Side-chain edits in a minibinder against a bacterial carrier domain

The starting design was an 88-residue helical minibinder that laid its first and fourth helices against a bacterial carrier domain-containing protein. All structures were modelled, and every outcome reflects a computed assessment of the interface rather than a measured affinity.

Target: MRYAAMPPDFLKEETAMNDATIELESALEDKLRAFLVRLLKLDEDQPLPADADLIQQIGLDSIEAFDAIATLHELLDAVIPENFNPKVVNSIRTLARYVLDAFGDEAARRFVALDLETVTAFDAEEDL

Starting design: MKKKKKKKLSLKDYAERLERYGKRMERNMGLSPERRKELKEKFEEFIKKLKKSETLEEFKRTTREMMEKYKDNPALSLFLEFIYEFPP

Computed backbone of the complex, before any changes:
Amino acid sequence: MRYAAMPPDFLKEETAMNDATIELESALEDKLRAFLVRLLKLDEDQPLPADADLIQQIGLDSIEAFDAIATLHELLDAVIPENFNPKVVNSIRTLARYVLDAFGDEAARRFVALDLETVTAFDAEEDL
Amino acid sequence: MKKKKKKKLSLKDYAERLERYGKRMERNMGLSPERRKELKEKFEEFIKKLKKSETLEEFKRTTREMMEKYKDNPALSLFLEFIYEFPP
Repeated sequence: MRYAAMPPDFLKEETAMNDATIELESALEDKLRAFLVRLLKLDEDQPLPADADLIQQIGLDSIEAFDAIATLHELLDAVIPENFNPKVVNSIRTLARYVLDAFGDEAARRFVALDLETVTAFDAEEDL
Repeated sequence: MKKKKKKKLSLKDYAERLERYGKRMERNMGLSPERRKELKEKFEEFIKKLKKSETLEEFKRTTREMMEKYKDNPALSLFLEFIYEFPP
């Protein structure tokens, strides 16, 4: 099934759409930063630049990296693809790029809009 | 920037946590029941060997050996690649 019939006047605002795309990527990086801080219980006062290597900045290990990717895909209602590259988790910037490349702008906007309370579930061991 | 905020786990405790993550990996990859059984069996083998590691070097060597042994299993390979890329 296919359909097309949206003559939105907003397409005339090419400059505004470019600015919105730039703002989306920046908002996504900010949201991913907050996501990592909450998931990994990082110090909220610790700066975490988007281009910083997470191994060096926070000592990211494989449990934390996998937890981040698994939780991210759960929040995006998706499965982790067989060809996923773990190096995507090297920085917030590579994570943001992956979300945009793999899921597109609409999904990224949904992720930016999420309430991070759903992320408070740290790796829930059955032995709570 | 402070780098110290992380709990330290012994390599054995780390391997025990990886075991629990195997179940989550199964859910996140949408594997068939047949593939899930195969993954579970091979992951248990890996974890048993990993728990014997006394040094980080042994841990990394075990992971690399298993990557080669199970390179034809996509789900296990992905998990092993995470462990190799982000060592404890």

On the binder's first helix, Y14, L18, Y21 and M25 followed target I63 and F66, while R24 and N28 reached target E74. From the fourth helix and the loop after it, F82 and F86 covered a largely nonpolar surface that included target A65, P86 and V89. Each step edited the reference, meaning the best design so far, which was initially the starting design. Residues below belong to the binder unless assigned to the target.

Following Y14F and F82K, the target was predicted to be bound far worse than by the reference. Y14 had hydrogen-bonded to target S62 and the backbone of S62 and I63; phenylalanine, lacking the hydroxyl, kept only its contact with I63. F82 had lain against target A65, F66, I69, F84, P86 and V89, of which lysine reached only P86. Polar and nonpolar contacts were lost together, so this step could not apportion the damage.

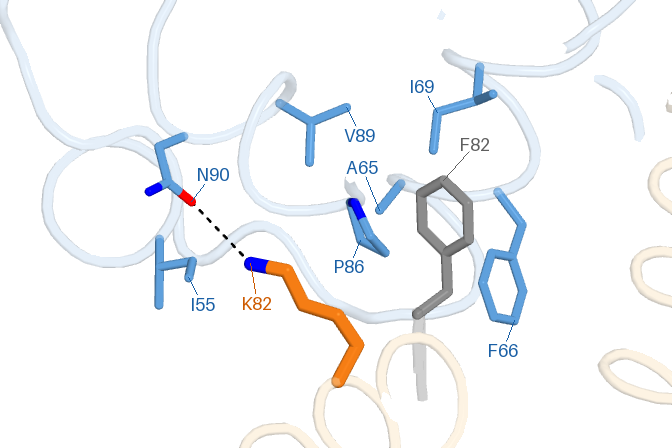
F82K near target A65, F66, I69, P86 and V89, with the old side chain gray, the new one orange and target residues blue. In every panel, a dashed line is a polar contact in that particular model; only those that persist from model to model count as bonds in the text.

Predicted binding after F82K alone was worse than that of the reference. Lysine left the hydrophobic patch and only grazed target S62, while F86 lost target P86 and V89. A charged, flexible chain was presumably a poor replacement for a ring on this surface. The larger decline in the preceding step suggested that the Y14 hydroxyl also contributed.

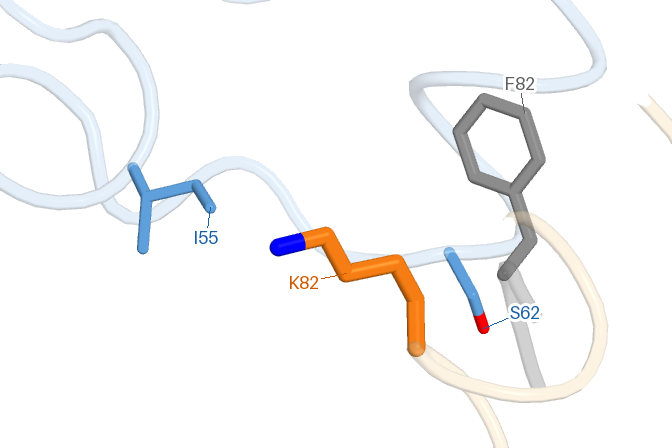
F82K near target I55 and S62, with the old binder laid onto the new pose.

With R20H and F79Y, engagement with the target likely remained steady, and the reference was kept. R20 had only brushed target E125, and histidine found no lasting partner. Tyrosine at 79 met target F66 as phenylalanine had, so the added hydroxyl appeared to be tolerated.

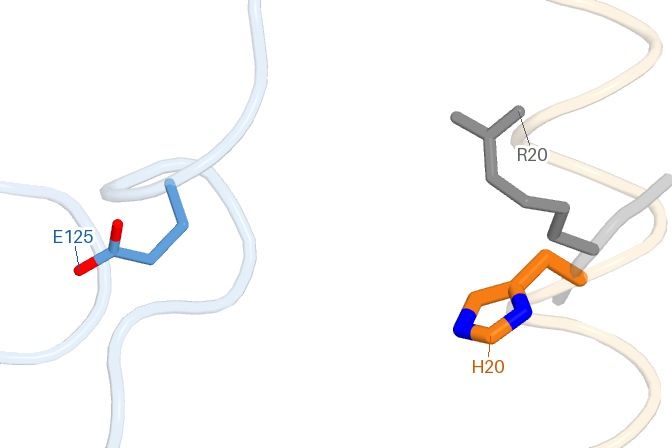
R20H beside target E125.

The next step, P88K, was predicted to be a large regression from the reference. The terminal proline had scarcely met target D61, and lysine scarcely met target G59. Elsewhere, however, Y14 lost target D61 and its hydrogen bonds to the backbone of target S62 and I63. Proline's rigidity may have helped to hold this end of the interface in position.

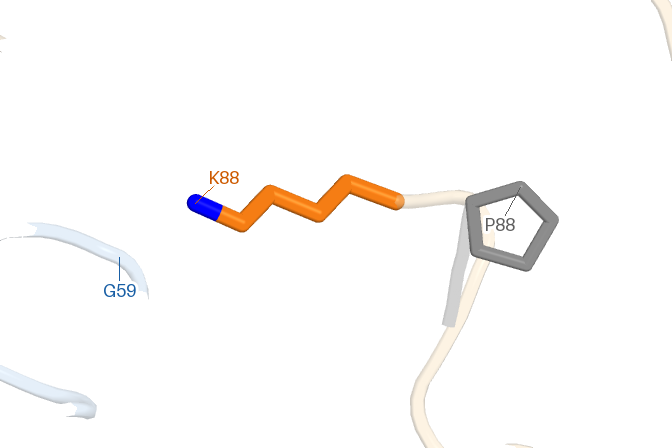
P88K beside target G59, with the old binder laid onto the new pose.

The K2S variant was built from the reference and was modelled as neither a stronger nor a weaker binder. A backbone hydrogen bond to target Q46 gave way to a marginal contact with target D43, suggesting that this bond from the N-terminal tail mattered little. The edit was not retained.

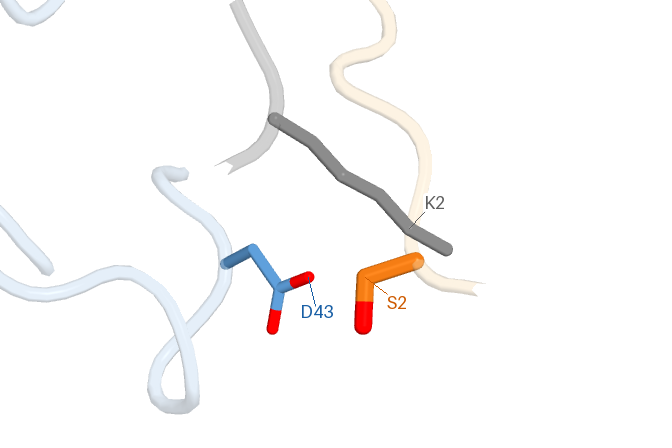
K2S beside target D43, with the old binder laid onto the new pose.

Following L18M and P74G, the target was expected to be bound worse than by the reference. L18 had rested on target I63, whereas methionine only skimmed target S62, I63 and F66. Glycine nearly gave up the contact that P74, in the fourth helix, had made with target E82. Looser packing or a more flexible backbone could each have been responsible.

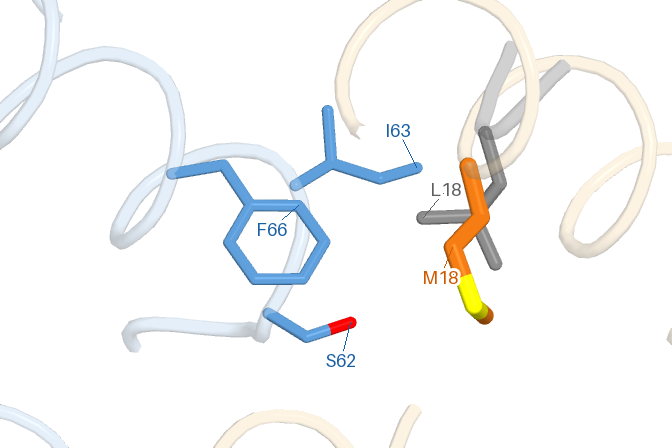
L18M near target S62, I63 and F66.

Binding after R24N and N28H was computed to be better than that of the reference, and this variant took its place. Asparagine at 24 abandoned the salt bridges to target D67 and E74 and the contacts with A70 and T71. Histidine at 28 lost target E74 but preserved the contact with A70 and the backbone hydrogen bond to I80. Meanwhile R17 gained a salt bridge to target D61, and M29 reached target F66. The first helix may have settled more favorably, although neither edit could be credited alone.

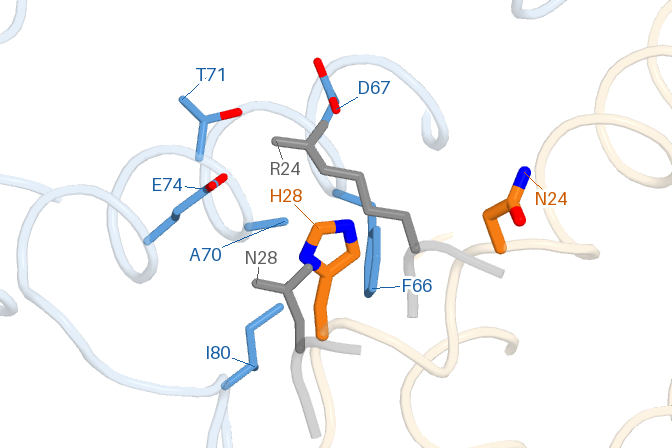
R24N and N28H near target D67, A70, T71, E74 and I80.

With E85L, engagement with the target likely intensified, and the variant became the reference. Leucine, in the fourth helix, met target P86 and K87 just as glutamate had, so no new partner explained the gain. A nonpolar side chain plausibly suited the proline ring and the aliphatic part of the lysine better than a carboxylate did.

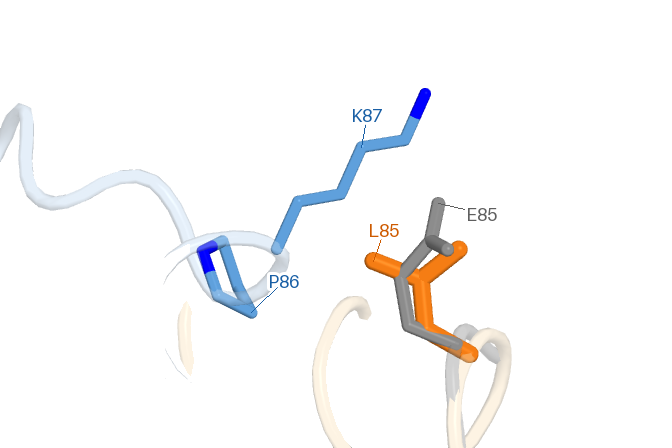
E85L against target P86 and K87.

R35W, in the second helix, registered as a predicted regression from the reference. Arginine had been at the edge of contact with target E82, and tryptophan made no persistent contact. So small a change explained little, though a useful attraction between opposite charges may have been removed.

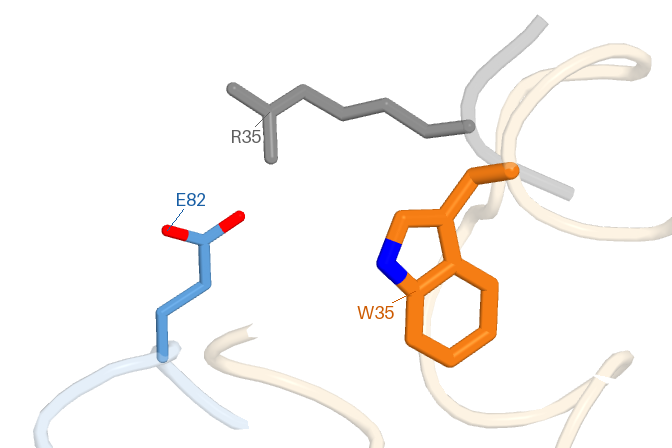
R35W near target E82.

The variant carrying K4A and E81V was modelled as a much weaker binder than the reference. Alanine lost the contact that K4 had made with target L42. Valine at 81 still met target P86, but nearby L85 lost target K87. The shortened tail residue and valine's modest helix propensity were both possible causes, though the contacts hardly accounted for so large a decline.

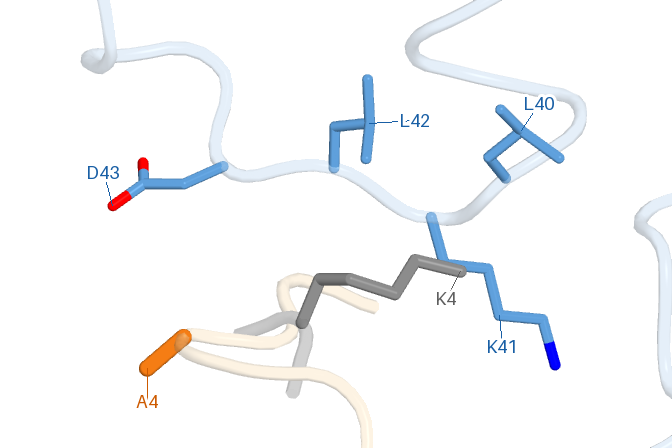
K4A near target L40, K41, L42 and D43.

Following K4W and F86L, the target was predicted to be bound far worse than by the reference. Tryptophan extended the tail's contacts from target L42 to Q46, L48 and I58. F86, however, had spanned target I55, L60, D61, S62, A65, P86 and V89, with a backbone hydrogen bond to S62, and leucine kept only contacts with I55 and S62. The pose shifted, and H28 lost its bond to target I80. Leucine probably underfilled this site, although the tryptophan may also have displaced the binder.

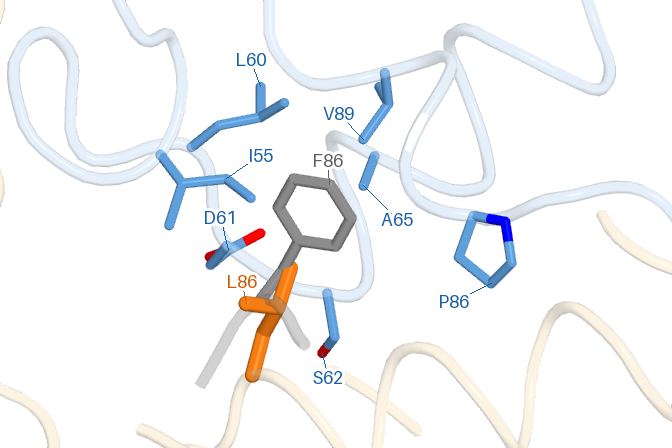
F86L among target I55, L60, D61, S62, A65, P86 and V89.

Modelled binding after K7L and M25R was far worse than that of the reference. Position 7 exchanged a faint contact with target D127 for one with L128. Arginine at 25 left target F66 to form salt bridges with D67 and E74, while H28 lost target A70 and I80, and M29 lost target F66. The new charge pairs apparently could not compensate for the lost packing, though K7L's share was unresolved.

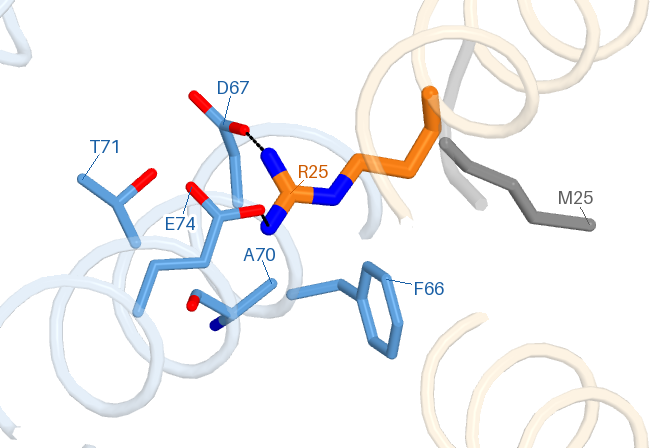
M25R near target F66, D67 and E74, with the old binder laid onto the new pose.

With M25F and K40L, engagement likely strengthened, and both edits entered the reference. Where methionine had met only target F66, phenylalanine also reached I69 and I80. L18 gained target S62 and F66, and H28 gained target E74, although Y21 and M29 lost target F66. Position 40 had no stable target contact before or after. Fuller coverage of the hydrophobic patch was therefore the likelier explanation, but M25F was not tested alone.

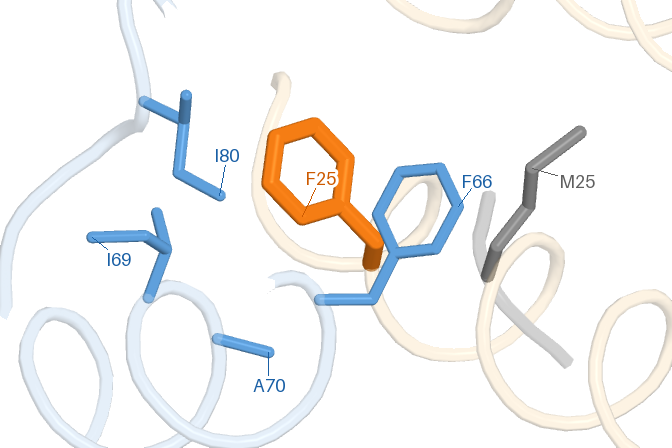
M25F against target F66, I69, A70 and I80.

K4R brought no predicted change from the reference and was not carried forward. Arginine preserved lysine's contact with target L42 and its salt bridge to target E64, and added hydrogen bonds to the backbone of target L40 and I58. Either long, basic side chain seemed adequate here.

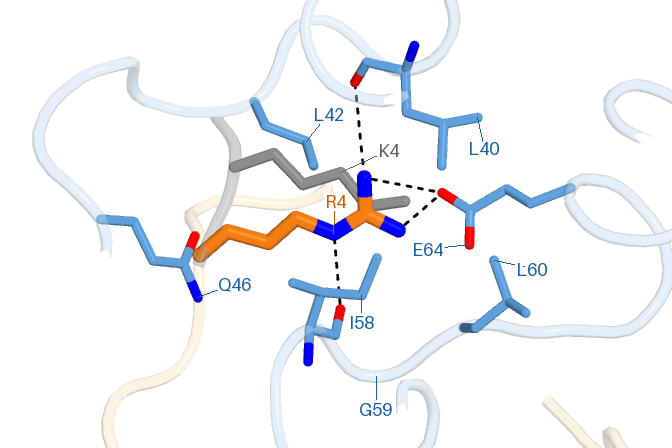
K4R near target L40, L42, I58 and E64.

The Y21N variant was computed to bind about as well as the reference, which again stood. The ring's contacts with target I63 and D67 were replaced by a hydrogen bond to target D123, with which R20 also formed a salt bridge. These polar gains may have offset the lost packing.

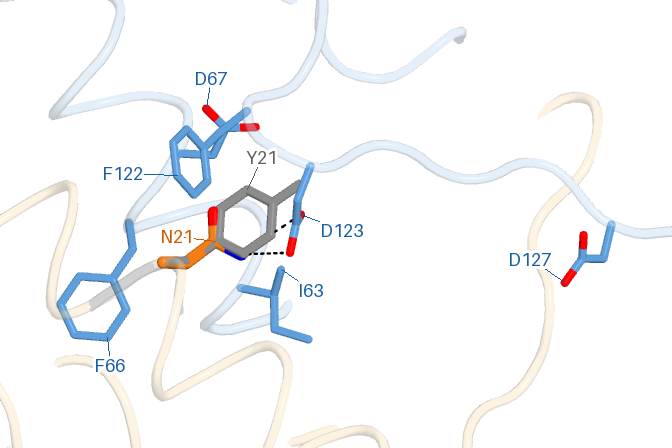
Y21N near target I63, F66, D67 and D123.

Following K3E and P88A, the target was expected to be bound far worse than by the reference. Glutamate lost K3's glancing contacts with target D43, Q46 and I58, while alanine, like proline, only brushed target D61. L18 lost target S62 and F66, and F25 lost target I69. Together with P88K, this suggested a structural role for the proline, although repulsion between the new glutamate and the acidic target could also have contributed.

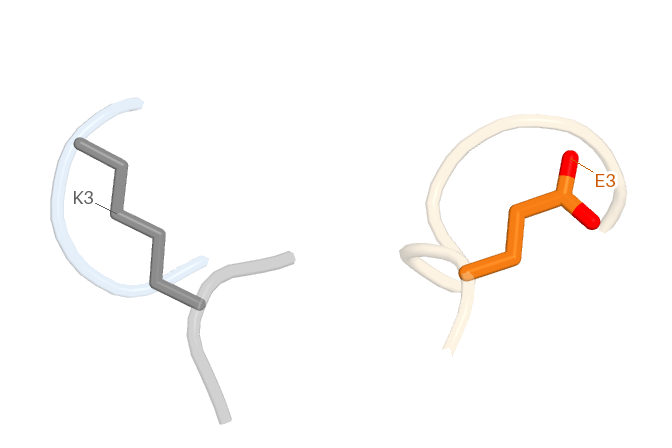
K3E, with the old binder laid onto the new pose and no target residue close enough to be drawn.

Predicted binding after G30D and P33Q was on par with that of the reference, so neither edit was kept. Aspartate, in the loop after the first helix, firmed up a slight contact with target V79, while position 33 stayed clear of the target. Both positions appeared peripheral.

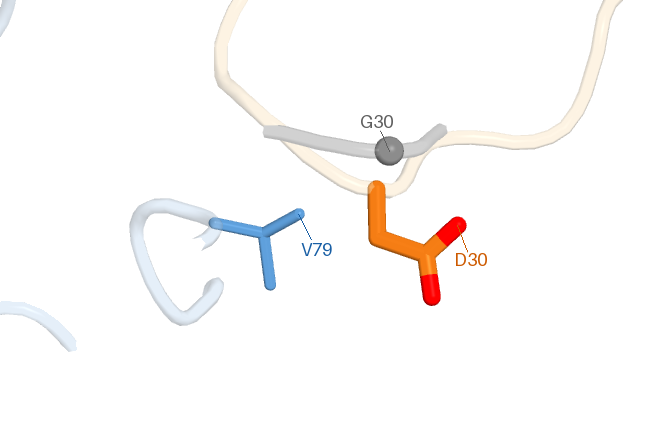
G30D beside target V79.

The best design overall carried R24N, M25F, N28H, K40L and E85L. It was predicted to bind far better than the starting design, and its interface was modelled with confidence.

Final design: MKKKKKKKLSLKDYAERLERYGKNFERHMGLSPERRKELLEKFEEFIKKLKKSETLEEFKRTTREMMEKYKDNPALSLFLEFIYLFPP

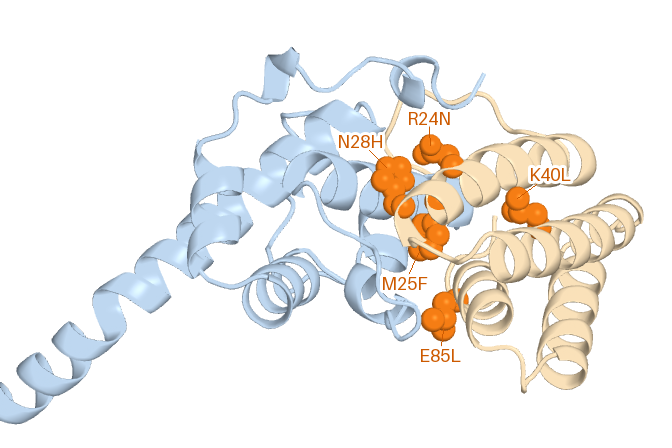
The whole final complex, with the target pale blue, the binder pale orange and side chains differing from the start shown as orange spheres.

Against this target, the predictions favored aromatic coverage of the nonpolar surface: F82 against target A65, F66, I69, F84, P86 and V89, and, on the evidence of paired edits, F25 against target F66, I69 and I80 and F86 between target I55 and V89. Leucine was preferred to glutamate at 85, beside target P86. The better-scoring models also held Y14's hydrogen bonds to target S62 and I63, L18 on target I63, and the backbone bond from position 28 to target I80, and they retained P88, R35 and a long basic residue at 4. Positions 2, 20, 21, 30, 33 and 79 tolerated the substitutions tried. The predictions argued against a positive charge at 25 or 82, a smaller side chain at 86, replacing the terminal proline, and trading hydrophobic packing for salt bridges to target D67 and E74.